Side-chain substitutions in a nanobody against the UPF0102 protein H0W16_04195

The target, UPF0102 protein H0W16_04195 from Actinomycetota: MNHGERAAARHYRLRGYRIVGANVRAGGHELDLVVRRGRRLVFVEVKERARDGFGGAAGAVDREKRRRVRRAAASWMQANPESAELEIGFEVAAITDGRLERLAFDMLEE

The starting nanobody: QVQLVESGGGLVQPGGSLRLSCAASGFFIDFYTMNWVRQPPGKGLEWVSDINYIGTTTTYADSVEGRFTIIRDNDKKMVYLQMTSLKTEDTAVYYCARGPTGRGRPPSIDELDYEGQGTQVTVSS

Predicted complex (target, then binder):
Amino acid sequence: MNHGERAAARHYRLRGYRIVGANVRAGGHELDLVVRRGRRLVFVEVKERARDGFGGAAGAVDREKRRRVRRAAASWMQANPESAELEIGFEVAAITDGRLERLAFDMLEE
Amino acid sequence: QVQLVESGGGLVQPGGSLRLSCAASGFFIDFYTMNWVRQPPGKGLEWVSDINYIGTTTTYADSVEGRFTIIRDNDKKMVYLQMTSLKTEDTAVYYCARGPTGRGRPPSIDELDYEGQGTQVTVSS
Repeated sequence: MNHGERAAARHYRLRGYRIVGANVRAGGHELDLVVRRGRRLVFVEVKERARDGFGGAAGAVDREKRRRVRRAAASWMQANPESAELEIGFEVAAITDGRLERLAFDMLEE
Repeated sequence: QVQLVESGGGLVQPGGSLRLSCAASGFFIDFYTMNWVRQPPGKGLEWVSDINYIGTTTTYADSVEGRFTIIRDNDKKMVYLQMTSLKTEDTAVYYCARGPTGRGRPPSIDELDYEGQGTQVTVSS
């Protein structure tokens, strides 16, 4: 795992999540983190940005990347069928100048 | 926009078979439980069946268990209801319904999201 992924993993662990996957290839794409707390399973995309970066798309994941993450998550769930009864979420862990912000992204619409 | 489009209904005799289809669009079906519900003539909605995200667990109302099979094909964004040994009591409009994420089974009928027109099944001699 890179610096950003280690920071994100620590952030989720401190909030009661267990890491159940890191840098996992599924469906031809890589999932950065898969974390679980109780009945909640979250697929996390880690995005690290320099402190001088432009504002705006901080934490944003474009439509095509979101589609790839969702496909990878679906493939991961096929290989991990116990997950089929869990509440599924998708988040971006956006890291700017050492600070992490969790941003949910919606899986309802394409 | 979320859409659920039911098809495959028709008129059959008792003991006959039908396969209902539900085409889903506007959302990622892979992350939702999917359900069939039905409305018999002059009655309220009743829950028929559900299927988990990947199709490994299915449940059925007592009245249809052993005769109906719910199936999903996530790649094609389709849900099916295979009905056999049909009875006159199965006459209803059938709706495909999206369930809540991460919930135990079966969900209450009030938690289901159904937006299609339904498909009429009529079982009559």

The site combines a helical surface of the target, from R70 to E85, with a strand carrying I88 and F90 and the C-terminal tail, M107 to E110. In the starting design, F31 of the nanobody's CDR1 lies where these elements meet, flanked by F28, D30 and Y32. From CDR2, Y53 and I54 cover the area around target M77 and A84. Residues are numbered sequentially along each chain, without an antibody numbering scheme.

All structures and effects on binding here are computed, not measured, and reflect how a structure prediction model judges the interface. Each variant makes one substitution in the working design, which is the best design up to that point.

The first variant carries F28->Y in CDR1, and predicted binding is greatly improved. The phenylalanine lies against target R70 and E110. Tyrosine stays on R70 but meets L108 and E109, and its backbone forms a hydrogen bond with that of target M107. Nanobody G26 also gains a backbone hydrogen bond to target E109, while F31 loses contact with target R70. Since the new bonds use the nanobody's main chain, the hydroxyl may help indirectly, by settling the loop alongside the target's tail. Y28 enters the working design.

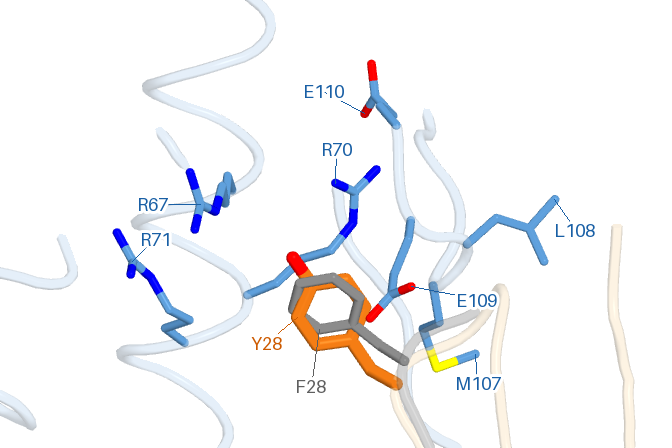
F28->Y, with the old side chain in gray, the new one in orange and target residues, including R70 and M107 to E110, in blue. Each close-up shows one of several predicted models, with close polar atoms joined by dashes; the discussion ignores those that don't recur across predictions.

Next door, F27->L leaves predicted binding sharply reduced. F27 rests on L108 in the target's tail, and with leucine the nanobody cannot be placed reliably on the target. Both side chains are hydrophobic, so the broad, flat face of the ring may be what matters. The working design keeps F27.

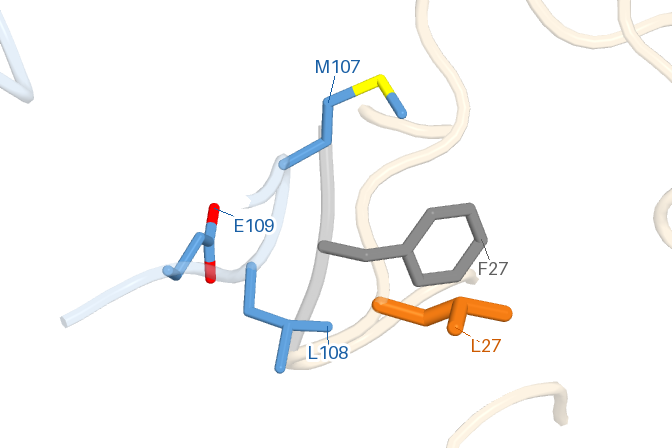
F27->L near target M107, L108 and E109, with the variant laid onto the earlier design's pose.

With F31->Y, predicted binding is strongly reduced. F31 sits among target A73, A74, I88, F90 and M107, all nonpolar, whereas the tyrosine variant yields no trustworthy arrangement. A buried hydroxyl gives up its hydrogen bonds to water, and this patch probably offers nothing in return.

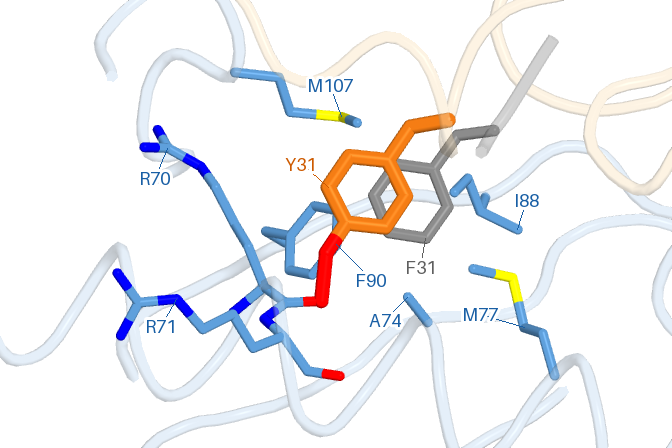
F31->Y among target residues including A74, M77, I88, F90 and M107.

Predicted binding is much reduced by Y32->R. This CDR1 tyrosine leans on target M107, and with arginine the position of the whole nanobody becomes uncertain. Methionine pairs well with aromatic rings, so a flexible, charged side chain is likely a poor replacement.

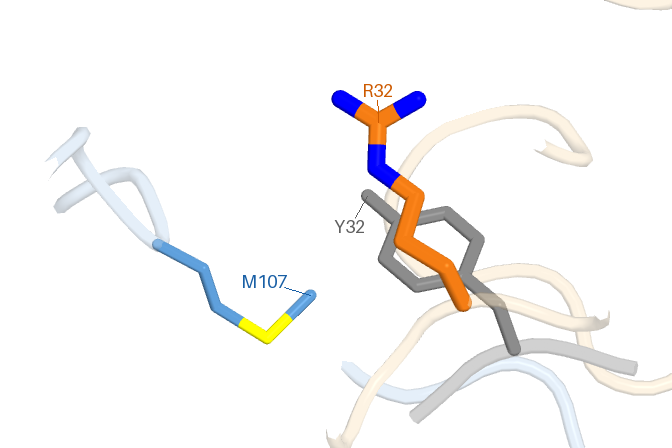
Y32->R beside target M107.

In CDR3, G102->L brings a large reduction in predicted binding. The glycine only grazes target R39, E85, L86 and E87, and the leucine variant has no dependable model from which to read contacts. Glycine takes little room and allows backbone angles that other residues resist, and the loop may rely on either property.

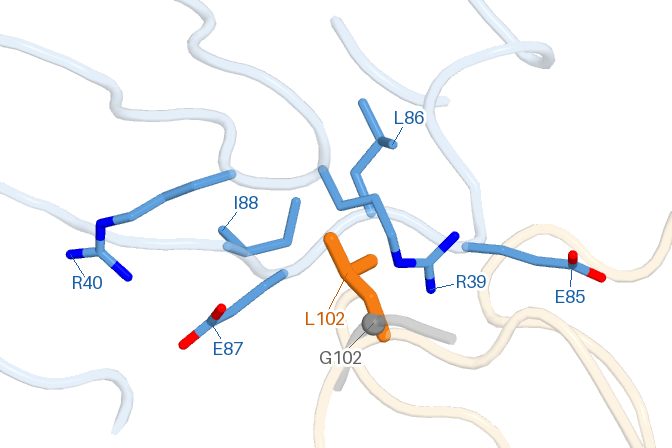
G102->L near target R39 and E85 to I88, with the variant superposed on the earlier design's pose.

Back in CDR1, Y32->F improves predicted binding. The ring touches target M107 both before and after, so the contacts alone do not explain the gain. Taken with the arginine variant, the result suggests that this position prefers a wholly nonpolar side chain next to the methionine. F32 joins Y28 in the working design.

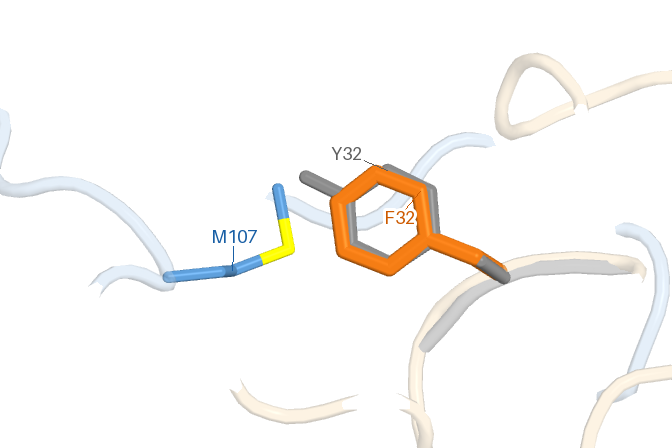
Y32->F next to target M107.

The CDR2 substitution I54->N reduces predicted binding by a wide margin. Isoleucine covers target M77, Q78, P81 and A84, whereas asparagine merely brushes the last two. Its neighbor Y53 also loses its packing against target E85 and L86. Isoleucine and asparagine are similar in size, so the likely cost is the exchange of a branched hydrocarbon for a polar amide on a mostly hydrophobic surface.

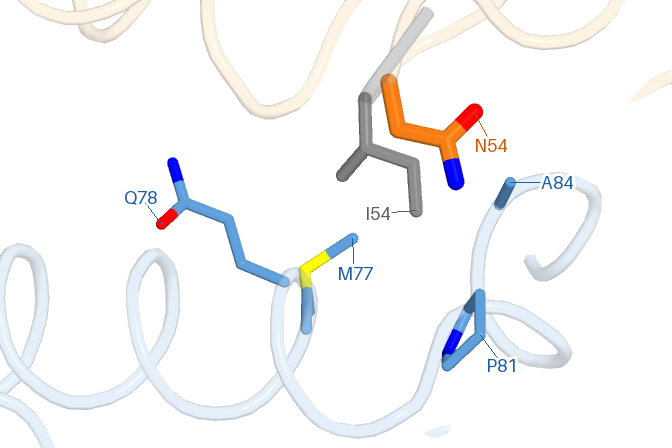
I54->N with target M77, Q78, P81 and A84.

For N52->K, in the same loop, predicted binding is greatly reduced. Asparagine sits against target E85, which lysine hardly touches. Nanobody Y53 loses its own contact with E85 and its hydrogen bond to the backbone of target L86, and F31 parts from target I88. New contacts with target R70, S83 and M107 evidently do not compensate. A lysine near a glutamate looks attractive, but no salt bridge appears, and the longer side chain seems to disturb its neighbors.

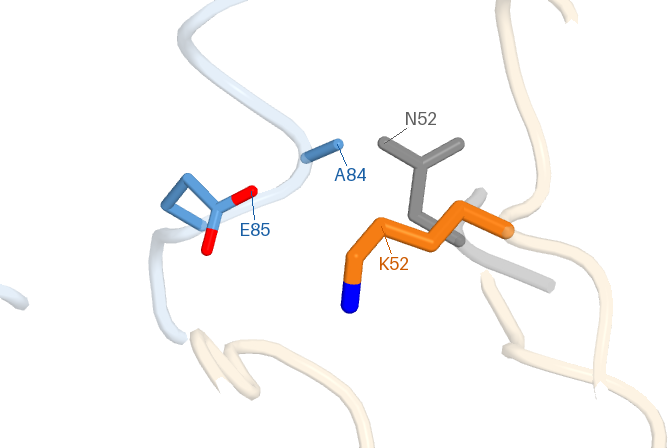
N52->K beside target A84 and E85.

The variant with G102->M shows heavily reduced predicted binding. In the current working design, the glycine backbone forms a hydrogen bond with target R39. Methionine gives that up and lies against target E87. Elsewhere, packing is gained at target R70, A84 and M107, while nanobody Y53 leaves target E85. As with leucine, a side chain here may keep CDR3 from bringing its backbone close to the target.

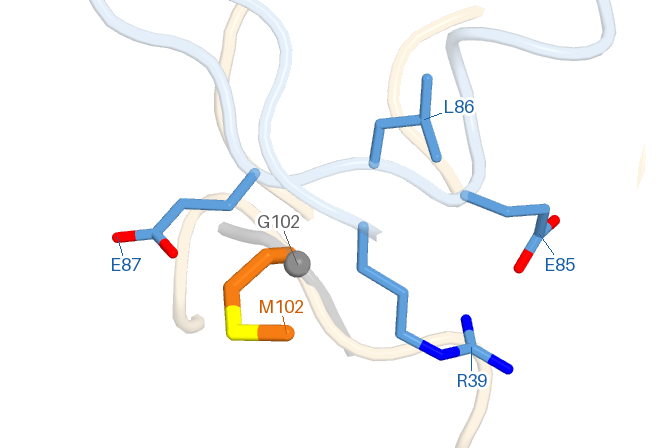
G102->M with target R39, E85, L86 and E87.

When Y53->W is made in CDR2, predicted binding is severely reduced. Tyrosine fits among target M77, A84, E85, L86 and I88 and forms a hydrogen bond with the L86 backbone. With tryptophan, no convincing complex emerges. Its wider, rigid double ring is plausibly too much for the space between helix and strand.

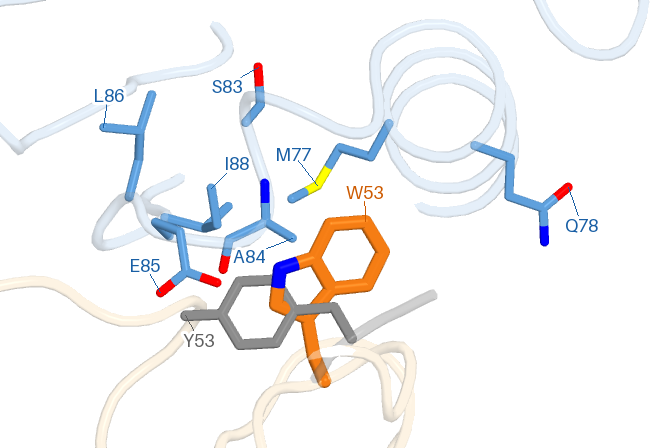
Y53->W among target residues including M77, A84, L86 and I88.

G102->H reduces predicted binding. Histidine trades the backbone hydrogen bond to target R39 for contact with target E87, as methionine does. Nanobody Y53 no longer rests on target E85 and L86, although F31 picks up target R70. The penalty is milder than for leucine or methionine, but it again suggests that added bulk is unwelcome here.

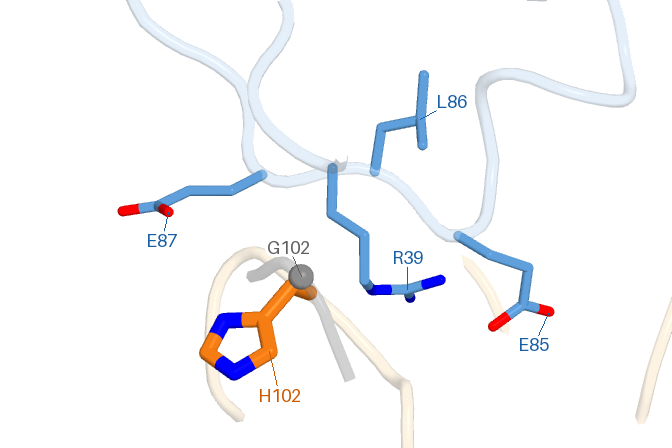
G102->H near target R39 and E85 to E87.

Predicted binding is sharply reduced with Y28->L. The tyrosine spans target R70, L108 and E109 while its backbone pairs with target M107, and the leucine variant cannot be positioned with any certainty. Tyrosine thus outranks both phenylalanine and leucine. A ring with a polar tip may suit a spot where hydrophobic and charged target residues mix.

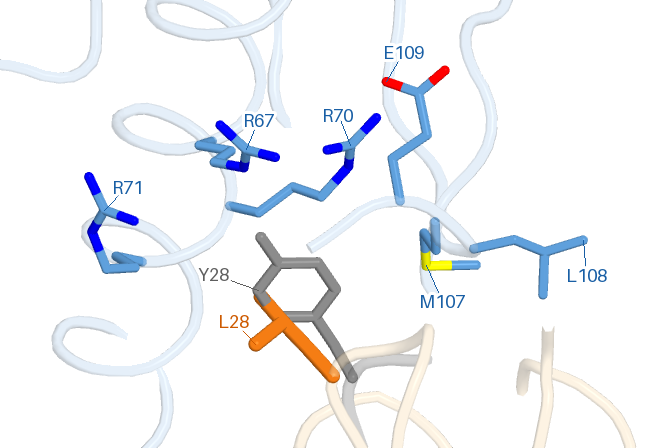
Y28->L with target residues including R70, M107, L108 and E109.

Introducing Y53->R leaves predicted binding reduced. Arginine still lies along target M77, A84 and I88, and it forms hydrogen bonds with the backbone of target S83, A84 and L86. Nanobody T101 also gains a bond to the backbone of target I88. However, I54 comes away from target M77 and Q78, and G26 loses a hydrogen bond to target E109. The added bonds apparently do not repay those losses and the probable cost of partly burying a charge.

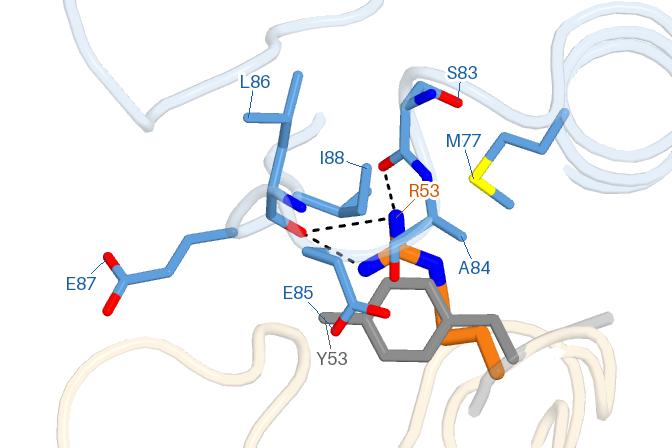
Y53->R among target M77 and S83 to I88.

With G102->Q, the reduction in predicted binding is large. Glutamine touches target E87, the backbone bond to target R39 disappears, and nanobody Y53 loses packing against target L86. Aliphatic, aromatic and polar replacements all fall below glycine, which points to limited space or loop geometry more than to any one side-chain chemistry.

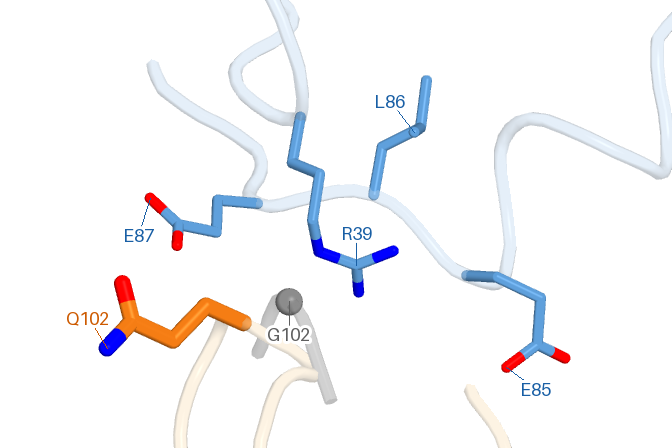
G102->Q beside target R39, E85, L86 and E87.

Predicted binding is improved by Y53->M. Methionine keeps the hydrophobic contacts with target M77, A84 and I88, while giving up those with E85 and L86, including tyrosine's hydrogen bond. Nanobody F31 gains contact with target R70, and T101 bonds to the backbone of target I88. Those gains also appear with arginine, so they cannot be the whole explanation. A slim, flexible, uncharged chain probably fits here while leaving the neighboring I54 in place. M53 is carried forward with Y28 and F32.

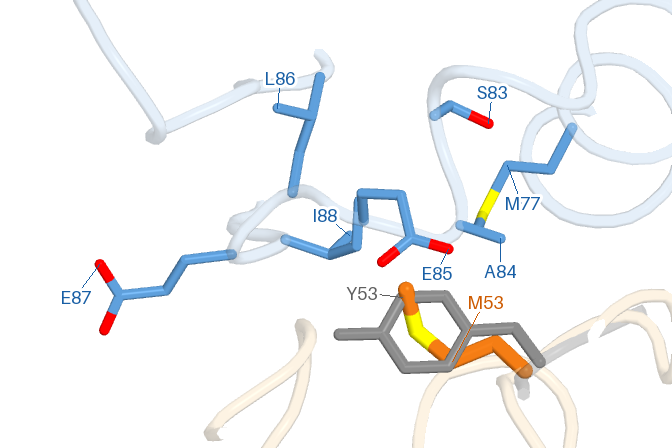
Y53->M among target residues including M77, A84, L86 and I88.

In CDR1, D30->P strongly reduces predicted binding. Aspartate touches target A74, and the proline variant gives no reliable placement. That modest contact seems unlikely to account for so large an effect. Proline restricts the backbone and removes its amide hydrogen, which could distort the loop that presents Y28 and F31.

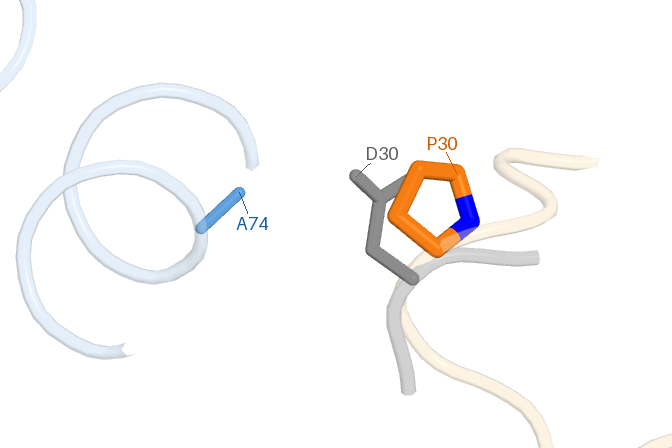
D30->P next to target A74.

The CDR3 variant T101->Y has reduced predicted binding. Threonine forms a hydrogen bond with the backbone of target I88 and touches target M107. Tyrosine instead spreads over target F90, D106, M107 and L108 and bonds to the M107 backbone, while nanobody D30 gains a salt bridge with target R70. Meanwhile, G26 and Y28 lose their backbone pairing with target E109 and M107, and F27 leaves target L108. The new ring appears to compete with CDR1 for the tail, so T101 stays.

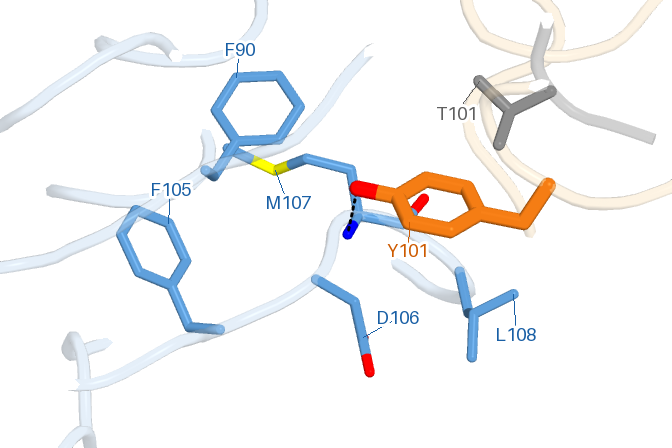
T101->Y near target F90 and F105 to L108, with the old nanobody laid onto the new pose.

With F31->K, predicted binding is greatly reduced. In the working design, the ring is surrounded by target R70, A73, A74, M77, F90 and M107, and with lysine the modelled complex is too uncertain to interpret. A positive charge is probably ill suited to a hydrophobic patch bordered by arginine. Like the tyrosine variant, this suggests that the position tolerates polarity poorly.

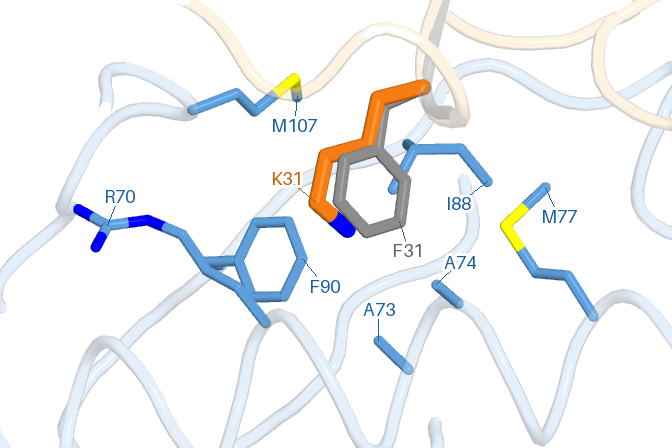
F31->K among target residues including R70, A74, M77, F90 and M107, with the variant laid onto the earlier design's pose.

The best design of the series is F28->Y + Y32->F + Y53->M. Its predicted binding is greatly improved over the start, and its interface is modelled with confidence.

Its sequence: QVQLVESGGGLVQPGGSLRLSCAASGFYIDFFTMNWVRQPPGKGLEWVSDINMIGTTTTYADSVEGRFTIIRDNDKKMVYLQMTSLKTEDTAVYYCARGPTGRGRPPSIDELDYEGQGTQVTVSS

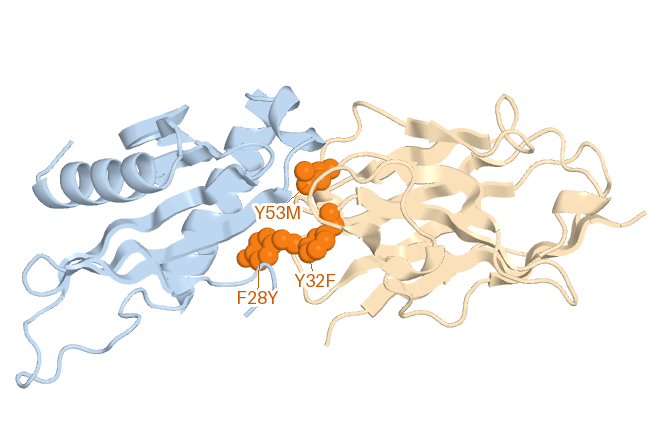
The whole final complex, with the target in pale blue, the nanobody in pale orange and the substituted side chains Y28, F32 and M53 as orange spheres.

Against this target, the predictions favor a nonpolar center. They prefer phenylalanine at nanobody position 31, where the target's helix, strand and tail meet, and again at 32, against target M107. Over target M77 and A84, they favor a flexible hydrophobic methionine at 53 and a branched isoleucine at 54, with the compact N52 alongside.

Around that center, the predictions favor close backbone contact. Nanobody G26 and Y28 pair with the main chain of the target's tail, the rings of F27 and Y28 rest on target L108, and framework K77 forms a salt bridge with target E109. In CDR3, the small T101 and G102 bond to the backbone of target I88 and L86, respectively, while R103 bonds to target R39 through its backbone and forms a salt bridge with target E85.

The predictions disfavor polar or charged groups at nanobody positions 31, 32, 53 and 54, leucine in place of the rings at 27 and 28, proline at 30, lysine at 52, tryptophan at 53 and added bulk at 101 or 102. They also weigh against substitutions that gain contacts of their own while loosening CDR1 from the tail or CDR2 from the helical surface.